The target is a bacterial cytidine deaminase.

Target sequence: MNPEYQPLVDAARAALPLAQARYSGFRVAAALLCGDGTIVTGINVECSSYGGTICAERSALVGALSQGKSGFRAIAIATETEGPTMPCGICRQLLHDYAPGATVIAAGSNATAITTLRELLPHAFTL

Starting nanobody (both chains are numbered sequentially): EVQLVESGGGVVQPGGSLRLSCVASRISSFFLLNAWYRQTPGNQRDWLATIVGDSLTSYADSVKGRFTVSRDNAKNTVYLQMNSLRPEDTALYYCRDLVNDYWGQGTLVTVSS

Modelled complex:
Amino acid sequence: MNPEYQPLVDAARAALPLAQARYSGFRVAAALLCGDGTIVTGINVECSSYGGTICAERSALVGALSQGKSGFRAIAIATETEGPTMPCGICRQLLHDYAPGATVIAAGSNATAITTLRELLPHAFTL
Amino acid sequence: EVQLVESGGGVVQPGGSLRLSCVASRISSFFLLNAWYRQTPGNQRDWLATIVGDSLTSYADSVKGRFTVSRDNAKNTVYLQMNSLRPEDTALYYCRDLVNDYWGQGTLVTVSS
């Protein structure tokens, strides 16, 4: 366990009941720590057109950007699985674009993994 | 490069209080996700408290109700207020930037009569 990250993980977990996982039942929530010290949460939102599904970390980032937030330092991702679930490739690239130095905390029910965006996407595409 | 500097340690009697400070020398945003730890000789560092942003905190059971973590954004400073100190609180106290994994050099707290 990594108790030092628990407050951000708990913020993500508190958002889990809001997740819109109507097709899979696989609920994900995220809590994004912004540069001004605020936390913006996000949930996955599934779409019947499978390419239209929005992951929790993207939902949080888009919401934070729409509120004028910046300087993202960390993101916690909470799932109901026993082990942690890492961001998908699309979310890794999007987080790299807006939060390249952020710490990523992925928490399942029984285990937590701590890493960075740089470790998750070490040779990120850049323009 | 970020330097974290702890201060405020010293010798205090059981039941006393101390306030530790942790200052970052270069970047104000480094204090958005911070923790305090302590270490006794021959042991690993024990997590004590975390502060996230301005107000989200968590504490180890051993210090809950006695220790309070807080921060002052204008001063780039994180504090650990330690009340009702006990001899077993004697340790070297460290702050940590959890985002960048930087540690300070520690400040010594000794609780003895």

The structures and binding effects described here are a model's predictions, presumably sensible estimates, and none has been measured.

## Step 1

Q: What follows from replacing the binder's Ser58 with Thr in CDR2 and Leu98 with Ile in CDR3?

A: The variant comes out far behind in the prediction, so the starting design remains the parent sequence. Ser58 rests against target Pro7, while Leu98 lies against target Glu4 and Tyr5 and hydrogen-bonds to Tyr5 through its backbone. The variant has no reliable placement. Both replacements add a branch near the backbone, which might crowd this target helix.

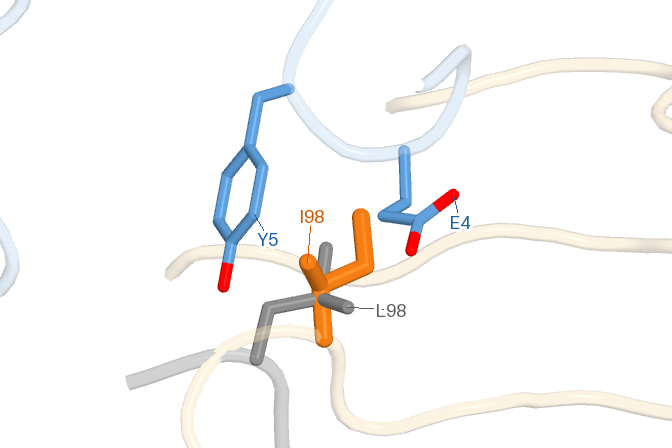
Leu98 to Ile beside Glu4 and Tyr5, with the old side chain gray, the new one orange and target residues blue. Here and below, any dashes link polar atoms that lie close in one sampled model; the description keeps to bonds found in a majority of the models.

## Step 2

Q: What happens with Val99 to Leu and Asn100 to Asp, both in CDR3?

A: The pair is predicted to strengthen binding and is carried into the parent sequence. Leu99 keeps valine's contact with target Arg73, though the backbone hydrogen bond to target Thr103 disappears. Asn100 had no lasting contact, whereas the negatively charged Asp100 forms a salt bridge with Arg73. That pairing is a plausible source of the gain, but neither replacement is tested alone.

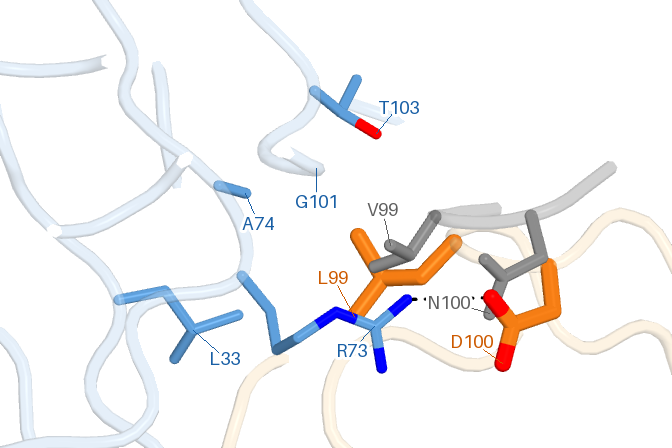
Val99 to Leu and Asn100 to Asp near target Arg73, Ala74 and Thr103.

## Step 3

Q: How does the design fare with Thr50 to Val and Gly53 to Asp in CDR2?

A: Predicted binding weakens sharply, and the parent sequence stays. Thr50 touches target Glu4 and Pro7 and hydrogen-bonds to the Glu4 backbone; Gly53 only grazes target Leu33 and Gly37. The variant's position is uncertain. Valine has threonine's shape without its hydroxyl, so the missing hydrogen bond is one possible cause.

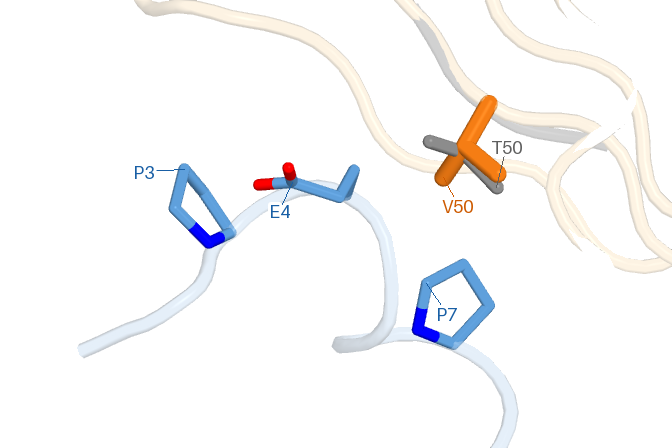
Thr50 to Val, overlaid on the parent's pose, near target Pro3, Glu4 and Pro7.

## Step 4

Q: What about Thr50 to Tyr in CDR2 with Asp100 to Gly in CDR3?

A: This falls far behind the parent sequence in the prediction, with no dependable bound arrangement. Tyrosine's hydroxyl sits at the end of a large ring, probably too far out to repeat threonine's bond to target Glu4. Glycine also gives up the charge that paired with target Arg73.

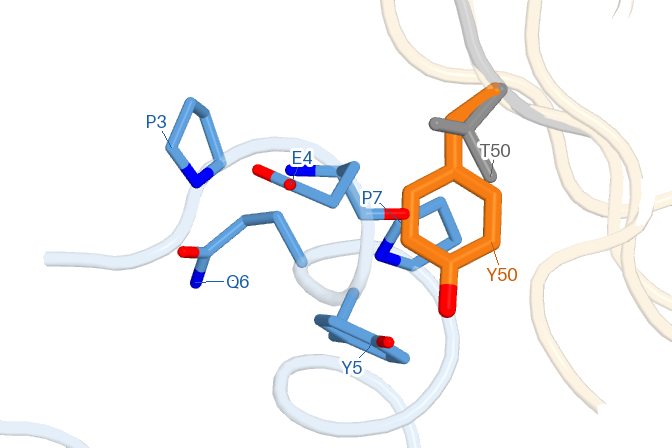
Thr50 to Tyr, overlaid on the parent's pose, beside target Pro3 through Pro7.

## Step 5

Q: What is the effect of Thr50 to Leu and Asp54 to Thr in CDR2?

A: Binding is predicted to weaken greatly, so neither is kept. The model cannot place the variant with confidence. Asp54 only brushed target Gly37, which makes position 50 the likelier cause: leucine is bulkier than threonine and has no hydroxyl to offer the target's Glu4 backbone.

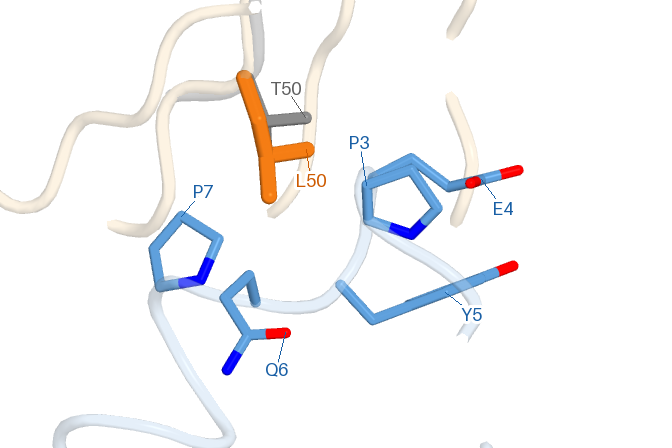
Thr50 to Leu, overlaid on the parent's pose, beside target Pro3 through Pro7.

## Step 6

Q: Where do Val52 to Ser and Ser58 to Gln, both in CDR2, leave the design?

A: They leave it far behind in the prediction, and both are dropped. In the parent sequence, Val52 nestles against the target's nonpolar Pro7, Leu8 and Leu33, and Ser58 also meets Pro7. No trustworthy complex emerges for the variant. Serine may cover that greasy patch poorly, and glutamine may be too long for position 58.

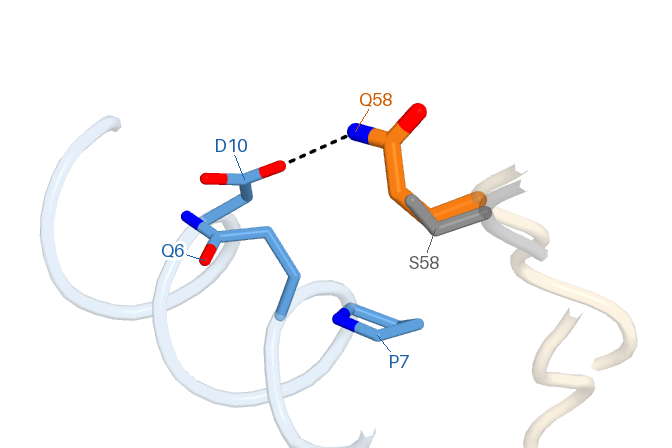
Ser58 to Gln near target Gln6, Pro7 and Asp10.

## Step 7

Q: What comes of Thr50 to Ile and Val52 to Pro in CDR2?

A: The prediction puts the pair far behind, and the parent sequence stands. Both positions normally touch target Pro7, but the variant has no settled placement. Proline may distort the binder's backbone. Isoleucine, like valine, tyrosine and leucine before it, probably cannot make threonine's short hydrogen bond, although each of those came with a second replacement.

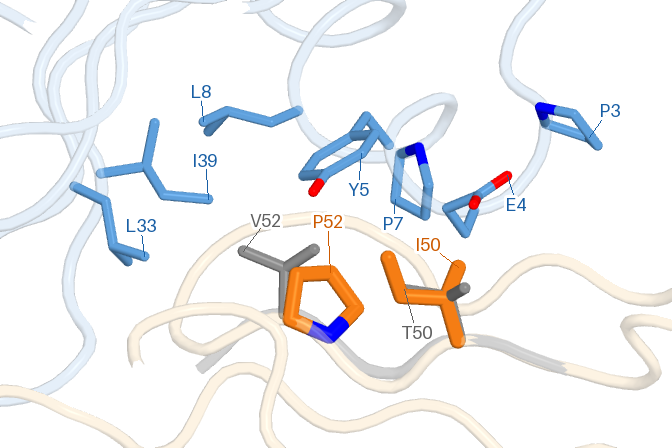
Thr50 to Ile and Val52 to Pro, overlaid on the parent's pose, near target Glu4, Pro7, Leu8 and Leu33.

## Step 8

Q: What happens with Val52 to Met in CDR2 and Leu99 to Val in CDR3?

A: A large weakening of binding is predicted, so both are discarded, and the variant's contacts cannot be read reliably. Valine at 99 already sat against target Arg73 in the starting design, so suspicion falls on Met52. Together with serine and proline, it suggests that the patch at target Pro7, Leu8 and Leu33 prefers valine's compact, branched shape.

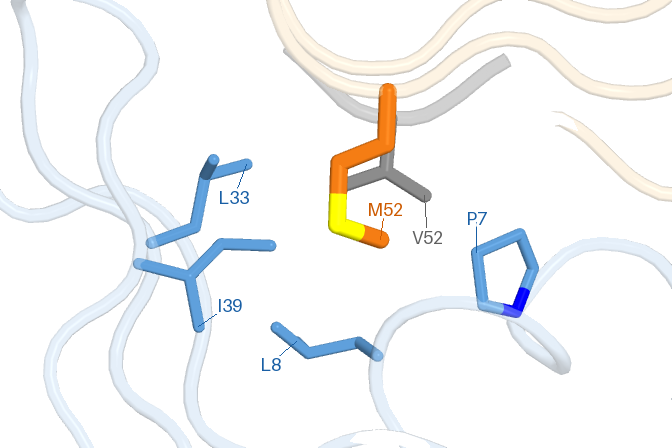
Val52 to Met among target Pro7, Leu8, Leu33 and Ile39.

## Step 9

Q: How do Leu98 to Tyr and Leu99 to Ala in CDR3 compare with the parent sequence?

A: They come out far behind in the prediction and are not kept. The leucines lay against target Glu4 and Tyr5, and against Arg73, respectively; the variant finds no convincing position. Tyrosine may be too big beside the helix, while alanine offers little surface to the arginine's long stem.

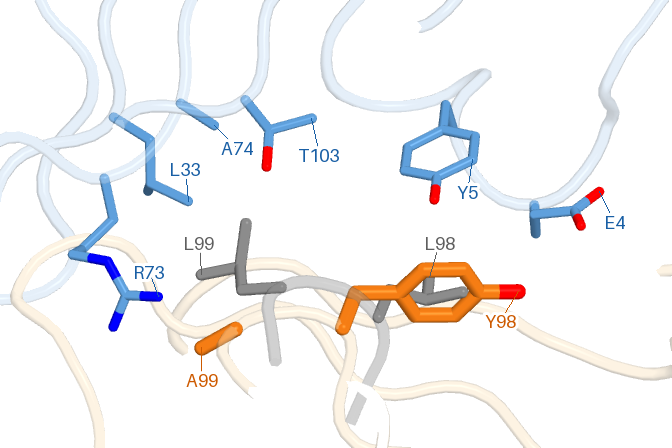
Leu98 to Tyr and Leu99 to Ala, overlaid on the parent's pose, near target Glu4, Tyr5 and Arg73.

## Step 10

Q: What about Gly53 to Leu in CDR2 combined with Leu98 to Tyr in CDR3?

A: Predicted binding drops steeply, and the parent sequence is unchanged. The bound geometry is unresolved. Tyr98 appears in another poor variant, consistent with limited room at target Glu4 and Tyr5. However, leucine at 53 could also crowd target Leu33 and Gly37, which glycine merely skimmed.

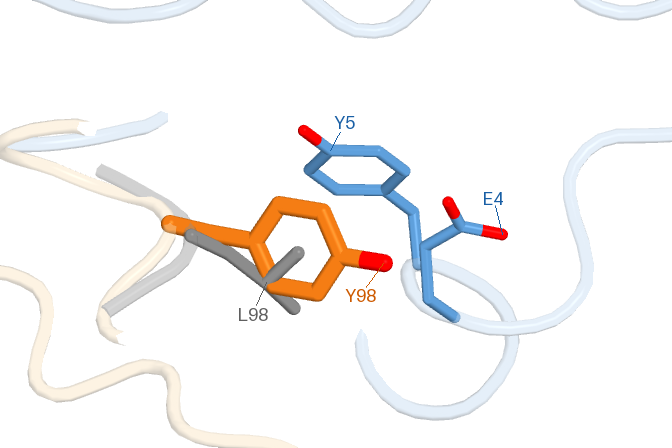
Leu98 to Tyr, overlaid on the parent's pose, beside target Glu4 and Tyr5.

## Step 11

Q: What results from Leu32 to Ala in CDR1 and Leu99 to Val in CDR3?

A: The variant comes out behind in the prediction and is set aside. Leu32 reached target Leu33, Gly35 and Arg73, but alanine reaches only Arg73. Val99 keeps its Arg73 contact and regains the backbone hydrogen bond to target Thr103. The lost coverage at 32 probably matters, though reversing Leu99 may contribute.

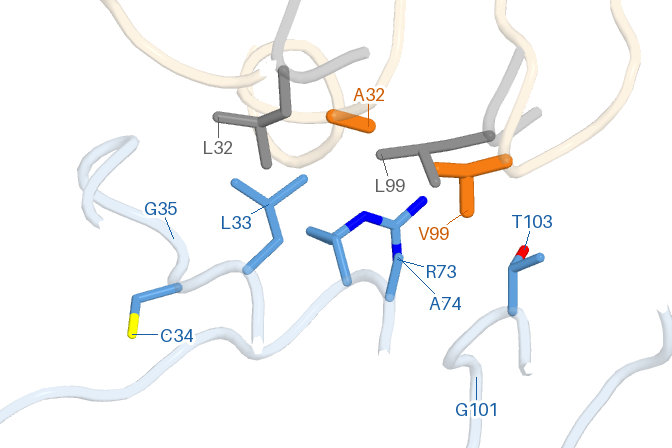
Leu32 to Ala and Leu99 to Val near target Leu33, Gly35, Arg73 and Thr103.

## Step 12

Q: How does the design respond to Leu56 to Val in CDR2 and Leu99 to Tyr in CDR3?

A: It falls far behind in the prediction, so the parent sequence continues. Leu56 spanned target Pro7 and Ile39, and Leu99 met Arg73. With no reliable model of the new complex, the causes are guesses: valine may be too short to span that gap, or tyrosine too bulky beside Arg73.

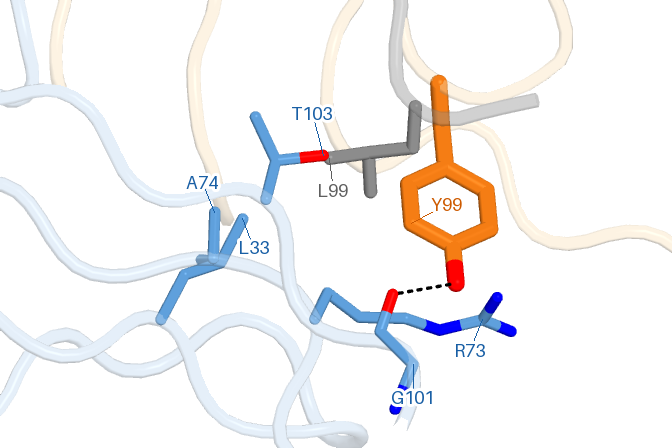
Leu99 to Tyr near target Leu33, Arg73, Ala74 and Thr103.

## Step 13

Q: What happens with Leu33 to Phe in CDR1 and Asp54 to Gly in CDR2?

A: This variant comes out ahead in the prediction and becomes the parent sequence. The binder's Leu33 touched only target Tyr5. Phe33 also reaches target Leu8, Leu33, Ala74 and Ile105, apparently filling a hydrophobic hollow between helix and strands. Where Asp54 grazed target Gly37, Gly54 makes a backbone-to-backbone hydrogen bond with it, perhaps through glycine's flexibility. The binder's Leu32 loses contact with target Leu33. Either replacement, or both, could supply the gain.

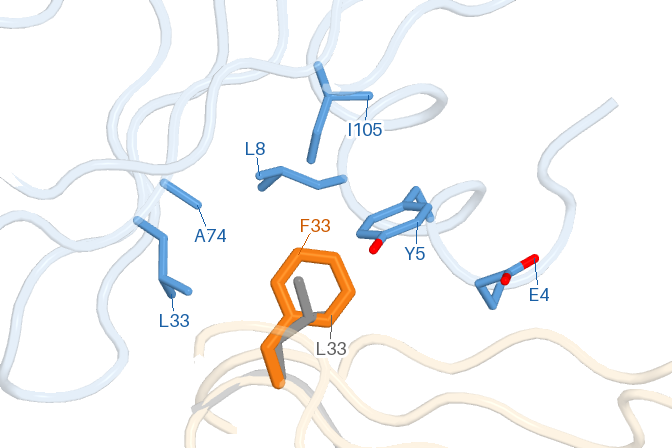
Leu33 to Phe among target Tyr5, Leu8, Leu33, Ala74 and Ile105.

## Step 14

Q: What is the effect of Gly53 to His and Leu56 to Asp in CDR2?

A: They are predicted to weaken binding greatly and are not carried forward. His53 gains a hydrogen bond to the target's Asp36 backbone and leans on Gly37. But Asp56 loses target Ile39 and scarcely reaches Pro7, a nonpolar surface ill suited to a charge. Phe33 also loses target Ala74 and Ile105, and Val52 loses target Leu33. The new bond seems poor compensation for that hydrophobic contact.

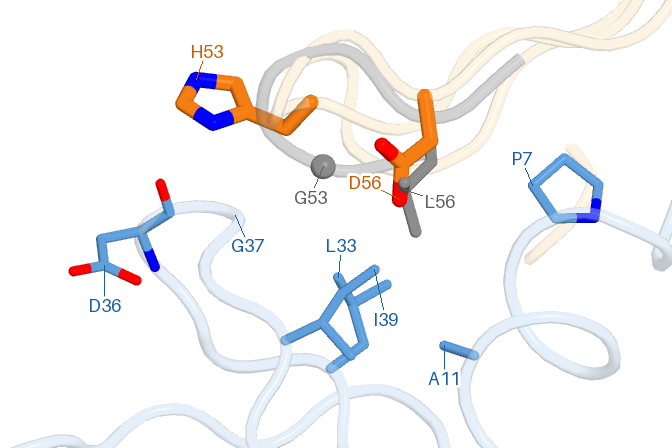
Leu56 to Asp and Gly53 to His near target Pro7, Asp36, Gly37 and Ile39.

## Step 15

Q: What follows from Gly53 to Leu in CDR2 and Leu99 to Met in CDR3?

A: The prediction places this far behind the parent sequence, which is retained. The variant cannot be positioned reliably. Methionine resembles leucine and might be expected to keep the contact with target Arg73, so added bulk near target Leu33 and Gly37 is the more suspect change, as it may have been in step 10.

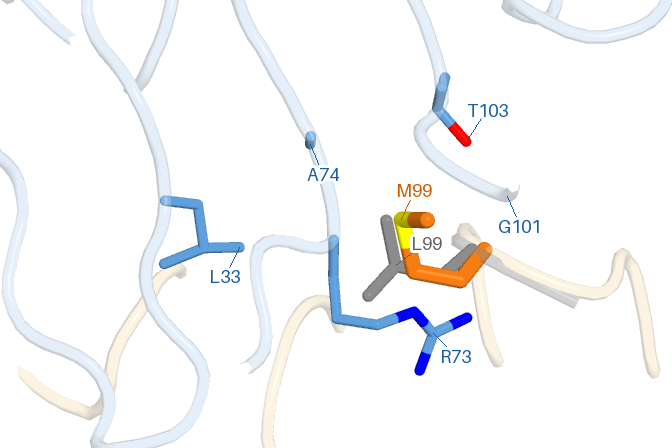
Leu99 to Met, overlaid on the parent's pose, near target Arg73, Ala74 and Thr103.

## Step 16

Q: How do Gly53 to Asp in CDR2 and Leu98 to Ile in CDR3 fare together?

A: They are predicted to weaken binding, and neither is adopted. Ile98 keeps leucine's contacts with target Glu4 and Tyr5, and Asp53 presses against target Gly37. Elsewhere, the binder's Phe30 gains target Arg73, Leu32 trades Arg73 for Gly37, and Leu99 gains Ala74, while Phe33 loses target Leu33 and Ala74.

As with His53, a side chain at 53 may be nudging Phe33 out of its hollow. Since this variant still has a defined position, Thr58 and Val50 look more responsible for steps 1 and 3, although the parent sequence has changed since then.

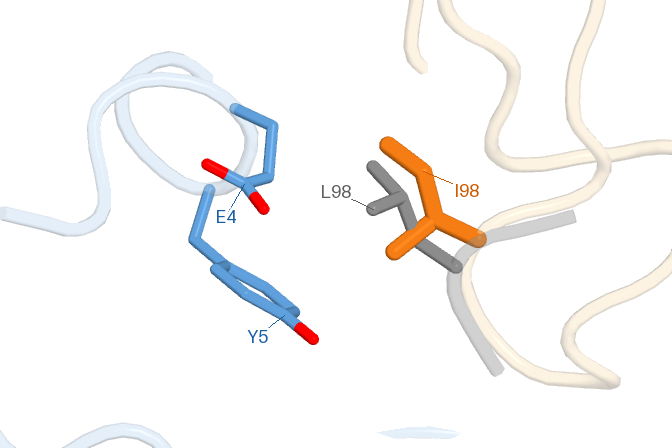
Leu98 to Ile beside target Glu4 and Tyr5.

## Step 17

Q: What comes of Phe31 to Tyr in CDR1 and Leu99 to Ile in CDR3?

A: The pair comes out behind in the prediction, so the parent sequence holds. Neither ring at 31 makes steady contact, and Ile99 meets target Arg73 as leucine did. The binder's Leu32 loses Arg73, but the contacts do not show which replacement causes this.

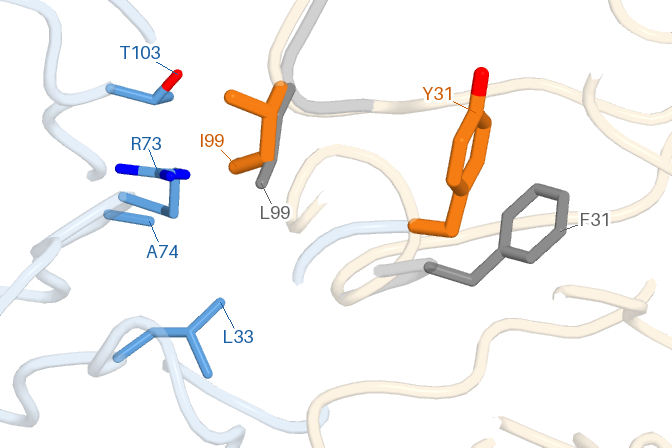
Leu99 to Ile and Phe31 to Tyr, with target Leu33, Arg73, Ala74 and Thr103.

## The resulting design

The best design is that of step 13, carrying Leu33 to Phe, Asp54 to Gly, Val99 to Leu and Asn100 to Asp. It comes out far ahead of the start in the prediction, with a confidently modelled interface.

Final sequence: EVQLVESGGGVVQPGGSLRLSCVASRISSFFLFNAWYRQTPGNQRDWLATIVGGSLTSYADSVKGRFTVSRDNAKNTVYLQMNSLRPEDTALYYCRDLLDDYWGQGTLVTVSS

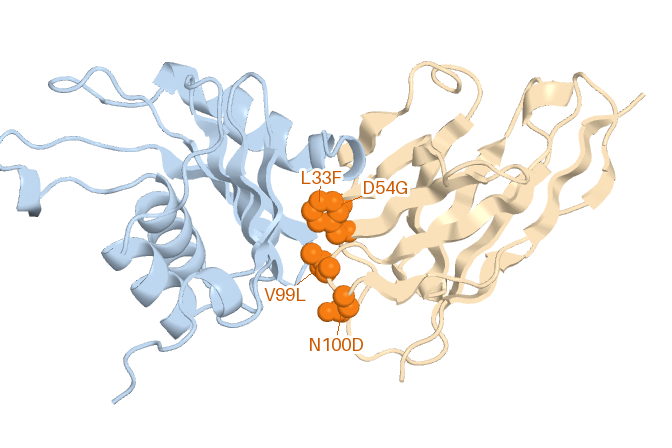
The whole final complex, with the target pale blue, the binder pale orange and side chains that differ from the start as orange spheres.

## What the target asks of a binder

Along the target's first helix, the predictions favor polar partners for Glu4: a salt bridge from Arg96 and hydrogen bonds from framework Tyr37 and the small Thr50. Framework Trp47 covers target Pro3 and Glu4, and Leu98 covers Glu4 and Tyr5. Target Pro7 suits compact Val52, small Ser58 and the longer, nonpolar Leu56, which also reaches Ile39.

Toward the strands, they favor aromatic Phe33 in the hydrophobic hollow, and glycines at 53 and 54 beside target Gly37. Target Arg73 is best served by leucines at 32 and 99 and an acidic Asp100.

The predictions disfavor larger or purely nonpolar residues at 50, departures from Val52 or Ser58, the side chains tried at 53, shorter or charged ones at 56, alanine at 32, and tyrosine at 98 or 99. Every step pairs two replacements, so these preferences for single positions remain inferences.